Interviewer: How can a small helical protein grip a surface that mixes greasy side chains, exposed backbone and acidic residues? That is the problem at this site on a bacterial lytic transglycosylase domain-containing protein.

The target sequence: MFLKAVMLSESGGRSDAIGDSGHSVGLFQLHDQGYGAGMGDARFDPEINAERATRGLAEAWHAGERAGYEGEFAVRAAYNYSFNPGGGWAYQGDSVVRHYNSLLDQQGLPPLD

The starting design, a 70-residue minibinder: SERKERFISFAKRFAETAKGESPEMRRQYVELLKYLFYEMIYIYDSDGEVSEEEKKEIAKLIEEIEKELQ

This is the structural model for those sequences.
Amino acid sequence: MFLKAVMLSESGGRSDAIGDSGHSVGLFQLHDQGYGAGMGDARFDPEINAERATRGLAEAWHAGERAGYEGEFAVRAAYNYSFNPGGGWAYQGDSVVRHYNSLLDQQGLPPLD
Amino acid sequence: SERKERFISFAKRFAETAKGESPEMRRQYVELLKYLFYEMIYIYDSDGEVSEEEKKEIAKLIEEIEKELQ
């Protein structure tokens, strides 16, 4: 759920997405000063983009688990560890949470606590 | 040949990375791998680079990866 929810939140699953005035590119919107640093146009390749993004997102997910976050806060914490390392994580990730809950609903499962 | 071989190479690398992850994260890697196959190769292969037999080959590999990562 988490990896796919982030992808849908960032690009809607489109490998040609461009955001942040050209700084963020592809499936996971890799920023040229973040996970996408040094990658240039390779970020448009969906497989290359996903390989880079998922390594960082998996690490962030683990960090949230070690910190004891669960449910909605686990999703928000992992997202902020990945894409907002210096920011106020407690209020970030509304879009990722919405997509996560949409994926749960599609499987007939209740939303995050 | 070319697009298929690139995807198979990617899928194997992606699965190897997933083996170092928790069971929950392995399932998420498989979920994303399936998305990349069906959206990028199966539905949106606009140039027809990947034949129907090649798509079946990739689908079988993904099933094997899913079973292996369980």
């Amino acid at each position: 759920m988490f990896l796919k929810a982030v992808m849908l939140s960032e690009s809607g699953g489109r490998s040609d997405a461009i955001g942040d005035s050209g700084h963020s590119v592809g499936l996971f919107q890799l920023h040229d000063q973040g996970y996408g640093a040094g990658m240039g146009d390779a970020r448009f390749d969906p497989e290359i983009n996903a390989e880079r993004a998922t390594r960082g997102l998996a690490e962030a997910w683990h960090a949230g688990e070690r910190a004891g976050y669960e449910g909605e806060f686990a999703v928000r914490a992992a997202y902020n560890y990945s894409f907002n390392p210096g920011g106020g994580w407690a209020y970030q990730g509304d879009s990722v949470v919405r997509h996560y809950n949409s994926l749960l609903d599609q499987q007939g499962l209740p939303p995050l606590d | 040949s070319e697009r298929k071989e690139r995807f198979i190479s990617f899928a194997k690398r992606f699965a190897e990375t997933a083996k170092g992850e928790s069971p929950e994260m392995r399932r998420q890697y498989v979920e994303l791998l399936k998305y990349l196959f069906y959206e990028m190769i199966y539905i949106y292969d606009s140039d027809g680079e990947v034949s129907e037999e090649e798509k079946k080959e990739i689908a079988k590999l993904i099933e094997e990866i899913e079973k292996e990562l369980q």

Designer: Every structure and binding effect here is computed, not measured. The binder's first helix faces target E47, E51 and T54, while its second runs across a largely nonpolar patch around target L3 and M7.

Interviewer: What happens to predicted binding if we go with M40F, in the binder's second helix?

Designer: It improves. Methionine touched only target P46, whereas phenylalanine also reaches S15 and L27, and binder L36 gains contact with P46. The broad ring probably covers this patch more fully. This becomes the best design so far.

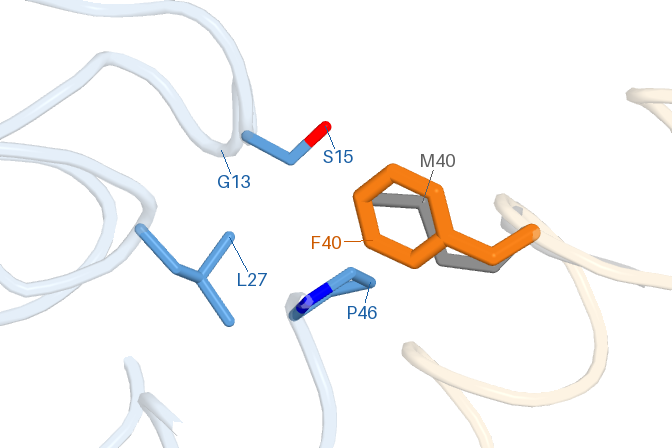
M40F near target G13, S15, L27 and P46, with the old side chain gray, the new one orange and target residues blue. In every panel, a dashed line is a polar contact in that particular model; the discussion ignores those that don't recur across predictions.

Interviewer: Is the F10R/S22T/Y35T variant a stronger binder?

Designer: No, it's predicted to be much weaker. In the first helix, arginine trades the ring's contact with target E51 for I48. In the second, T35 hydrogen-bonds to target K4 but gives up tyrosine's hold on M7 and G13. The loop's T22 only grazes the target. Losing both rings is a plausible cause.

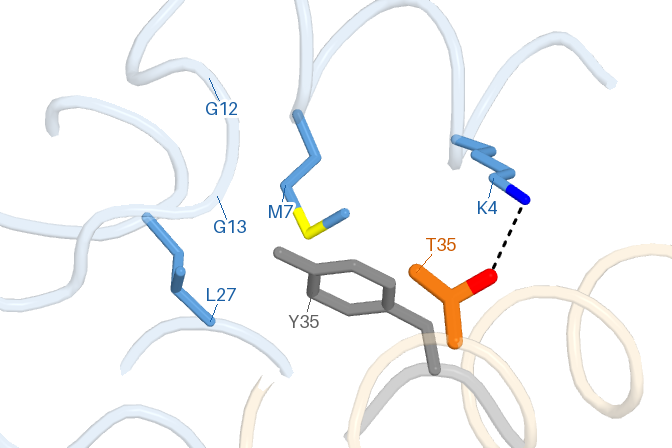
Y35T beside target K4, M7, G12, G13 and L27.

Interviewer: Claim: F10M alone binds better than the best design so far. Agree or disagree?

Designer: Disagree; modelled binding is far worse. Phenylalanine lies against target E47 and E51, while methionine keeps only E47. Glutamates have nonpolar carbons beneath their charged tips, and a flat ring seems better at spanning them.

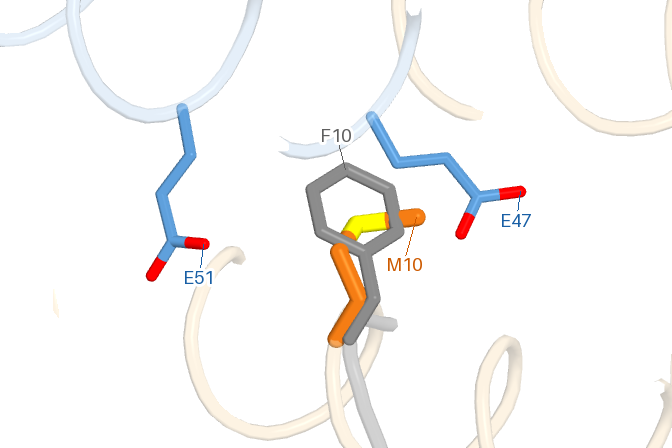
F10M beside target E47 and E51.

Interviewer: What happens with R3N/F10Y/R13H, all in the first helix?

Designer: Predicted binding gets much weaker. N3 loses the salt bridge to target E47, H13 replaces the one to E51 with a hydrogen bond, and Y10 touches only E47. Weaker charge pairing may matter, but the mutations share the blame.

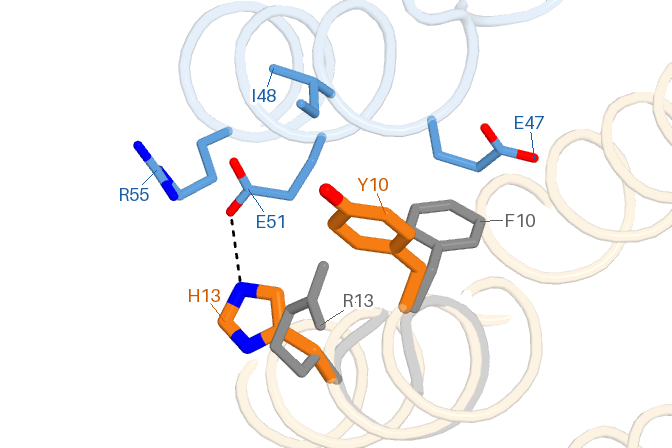
F10Y and R13H near target E47, I48, E51 and R55.

Interviewer: Is Q28S/Y29F/Y42V, in the second helix, a stronger binder?

Designer: Yes, it's predicted to be stronger. Serine keeps glutamine's hydrogen bonds to the backbone of target F2 and L3 and adds M1. F29 gives up a hydrogen bond to target T54's backbone but adds contact with A58. Position 42 has no steady contact either way, and binder E24 gains a hydrogen bond to target Y100. The fit may be snugger, though no single mutation can take the credit. All three join M40F in the best design so far.

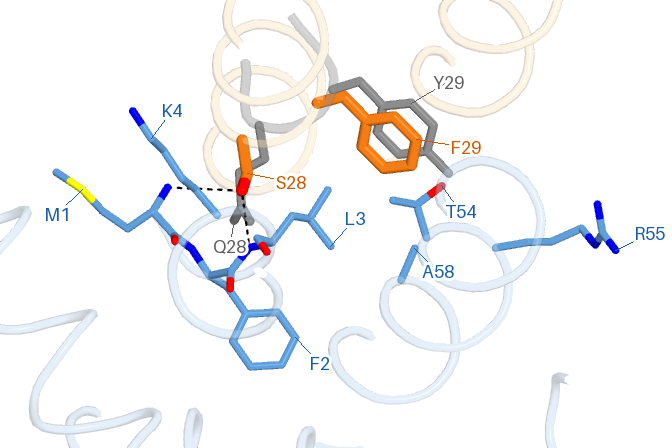
Q28S and Y29F among target M1, F2, L3, K4, T54, R55 and A58.

Interviewer: Claim: F7L/F14S/F29V binds better. Agree or disagree?

Designer: Disagree; the prediction is far worse. L7 still touches target E47, but S14 loses T54, and V29 merely brushes L3 and T54, losing A58. Smaller side chains probably leave gaps along both helices.

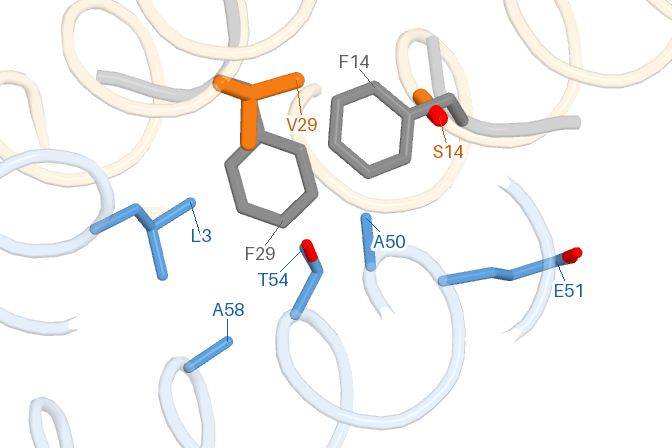
F29V and F14S near target L3, A50, E51, T54 and A58.

Interviewer: What happens if we go with E24S/Y35M/L36F?

Designer: Computed binding drops sharply. S24 loses the hydrogen bond to target Y100, and M35 keeps M7 but loses G13. F36 settles against target L27 and A50, where leaf-thin contact was all leucine had, yet binder F7, L32 and F40 each lose a contact. The new ring may disturb the wider fit.

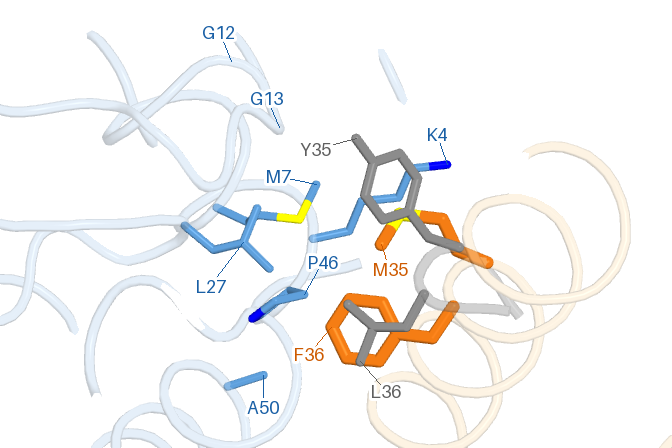
Y35M and L36F near target K4, M7, G12, G13, L27, P46 and A50.

Interviewer: Is E31G/L32V/Y35F stronger?

Designer: No, it's expected to be weaker. G31 loses target M1 and K4, and V32 shifts from target M7 and F28 to L3. F35 stays against target M7 and G13 but lacks the hydroxyl that bonded to G13's backbone. Glycine may also loosen the helix.

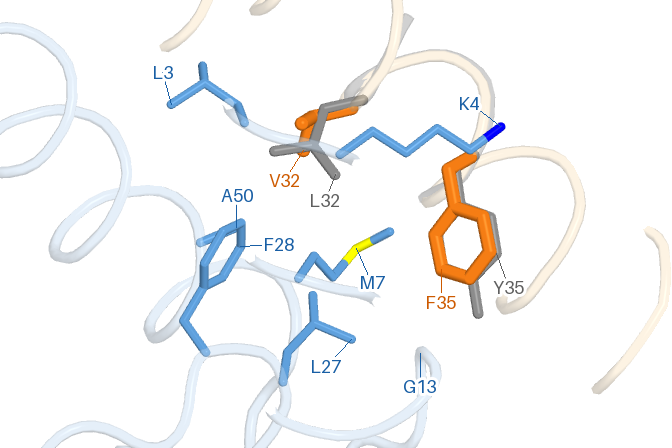
Y35F and L32V among target L3, K4, M7, G13, L27, F28 and A50.

Interviewer: Claim: M25Y, in the second helix, binds better. Agree or disagree?

Designer: Disagree; it's predicted to bind far worse. Tyrosine keeps methionine's contacts with target L3, A58 and W61, adds F2 and L57, and hydrogen-bonds to the backbone of T54 and A58. However, binder F10 loses target E51 and binder F29 loses A58. Perhaps the rigid ring displaces its neighbours.

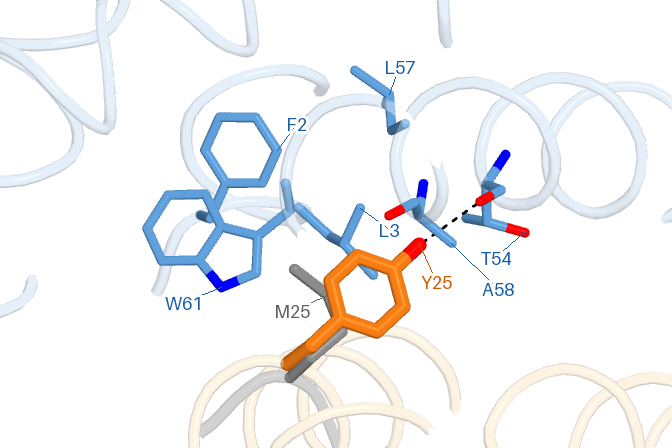
M25Y among target F2, L3, T54, L57, A58 and W61.

Interviewer: What happens with S28A/E31D/F40M?

Designer: Predicted binding weakens. Alanine cannot make serine's hydrogen bonds to the target's first residues, the shorter D31 loses target K4, and M40 retreats to P46 alone. That fits the earlier preference for phenylalanine at 40, though the other losses may contribute.

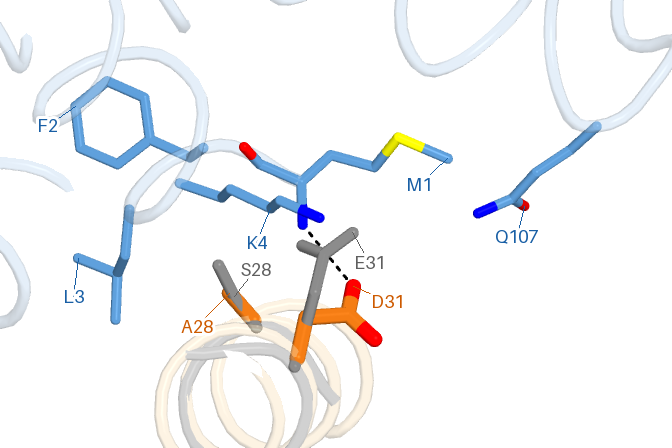
S28A and E31D near target M1, F2, L3, K4 and Q107.

Interviewer: Is F29Y/E31S/Y35W stronger?

Designer: No, weaker in the predictions. Y29 regains its hydrogen bond to target T54, but S31 loses the one to M1. W35 spreads onto target K4 and L27 while losing the bond to G13. Binder E24 also sits near target E65, where like charges may repel.

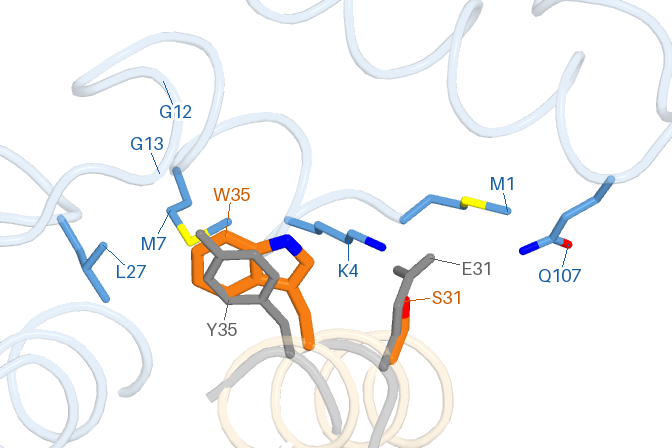
Y35W and E31S near target M1, K4, M7, G12, G13, L27 and Q107.

Interviewer: Claim: F29P binds better. Agree or disagree?

Designer: Disagree; modelled binding is worse. Proline keeps target L3 but loses T54 and A58. It also lacks the backbone NH that a helix uses, so strain may add to the lost coverage.

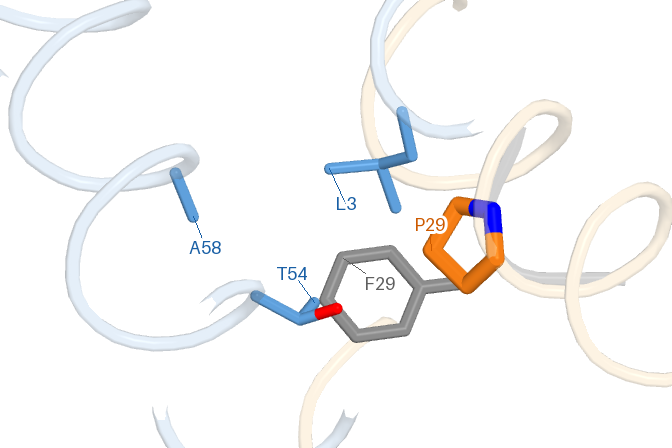
F29P beside target L3, T54 and A58.

Interviewer: What happens with R13H/F14T/M25F?

Designer: Binding is expected to weaken. H13 again turns the salt bridge with target E51 into a hydrogen bond, while T14 keeps T54 and adds E51. F25 adds target F2, T54 and L57, but binder E24, S28 and F29 each lose an interaction, possibly through crowding.

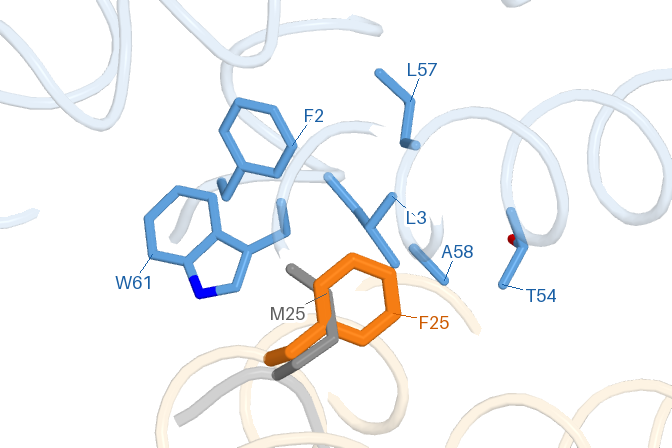
M25F among target F2, L3, T54, L57, A58 and W61.

Interviewer: Is R3K/E31D/F40Y stronger?

Designer: No, it's predicted to be weaker. K3 loses target E47, and D31 hardly reaches M1. Y40 keeps the ring's contacts and adds hydrogen bonds to the backbone of target G13 and S15, while binder R6 forms salt bridges with target D45 and E47. These gains apparently don't compensate, but tyrosine itself can't be judged separately.

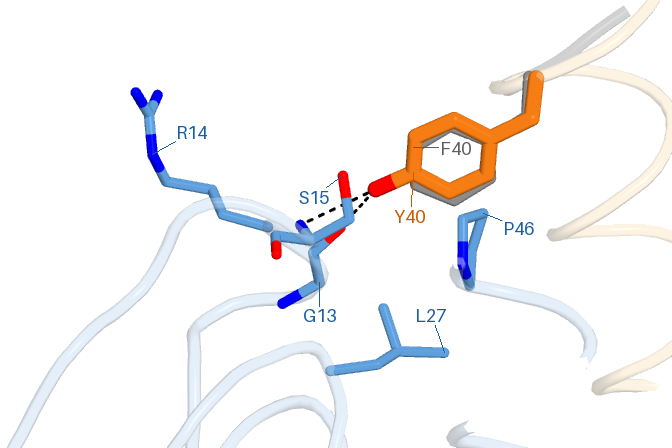
F40Y near target G13, R14, S15, L27 and P46.

Interviewer: Claim: R13L/M25L/E31D binds better. Agree or disagree?

Designer: Disagree; computed binding is worse. L25 touches the same target residues as methionine. L13 rests against target E51 without pairing with its charge, and D31 again falls short of M1 and K4. The polar losses are the likelier explanation.

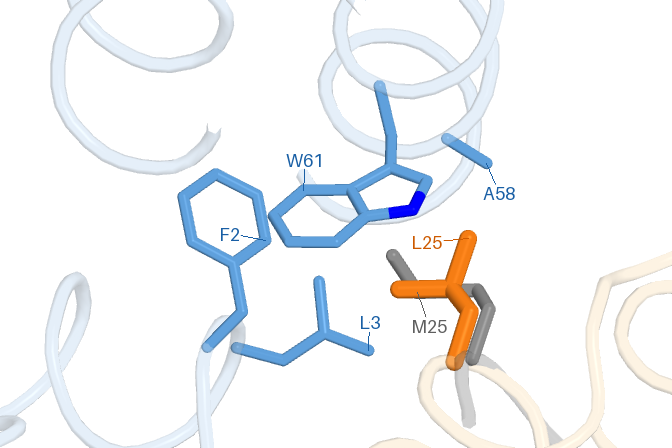
M25L among target F2, L3, A58 and W61.

Interviewer: What happens with M25F by itself?

Designer: Predicted binding gets weaker. The ring adds target F2 and L57, but binder F29 loses target A58, as it did with tyrosine at 25. Flexible methionine seems to share this space better than either ring.

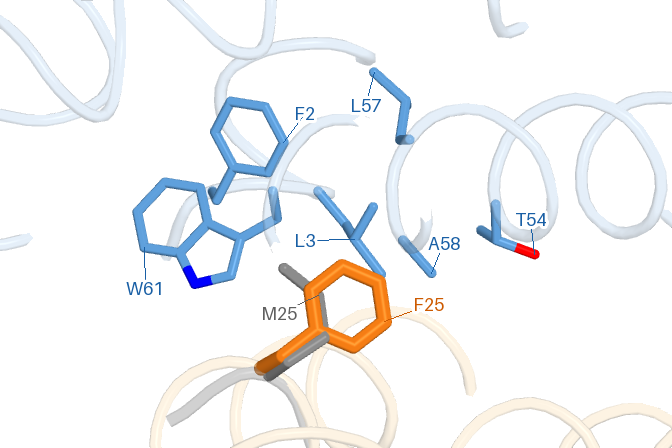
M25F near target F2, L3, T54, L57, A58 and W61.

Interviewer: Is F7L alone stronger?

Designer: No, it's predicted to be much weaker. Phenylalanine rests against target E47, which leucine only skims. That small contact change doesn't fully explain so large a drop.

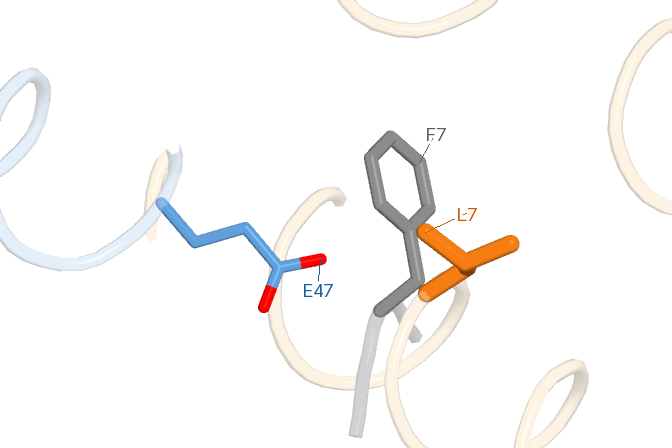
F7L beside target E47.

Interviewer: Claim: I8V/S9A/P23K binds better. Agree or disagree?

Designer: Disagree; it's about equal in the predictions. None of these binder positions steadily touches the target before or after, which probably explains the tolerance. The best design so far stays.

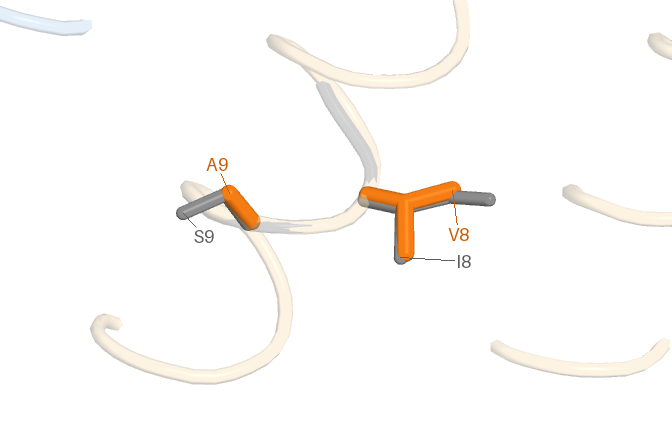
I8V and S9A, with no target residue close enough to be drawn.

Interviewer: Which candidate is best overall?

Designer: The one carrying Q28S/Y29F/M40F/Y42V. It is predicted to bind far better than the start, with a confidently modelled interface.

Its sequence: SERKERFISFAKRFAETAKGESPEMRRSFVELLKYLFYEFIVIYDSDGEVSEEEKKEIAKLIEEIEKELQ

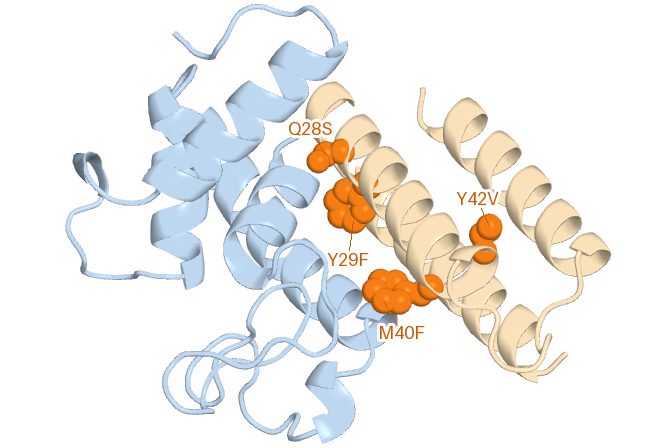
The whole final complex, with the target pale blue, the binder pale orange and side chains that differ from the start as orange spheres.

Interviewer: So what does this target want from a binder?

Designer: On the first helix, the predictions favor phenylalanines at 7 and 10 against target E47 and E51, flanked by arginines at 3 and 13. On the second, they favor flexible methionine at 25 against target L3, A58 and W61, and phenylalanines at 29, beside T54, and at 40, over L27 and P46.

Evidence from combined mutations also supports binder F14 and L32 for nonpolar cover, E24 for bonding to target Y100, and S28, E31 and Y35 for bonding to exposed target backbone.

The predictions argue against shrinking the interface phenylalanines, shortening E31, or putting proline at 29 or a ring at 25. Extra contacts can come with weaker modelled binding when neighbouring residues lose theirs.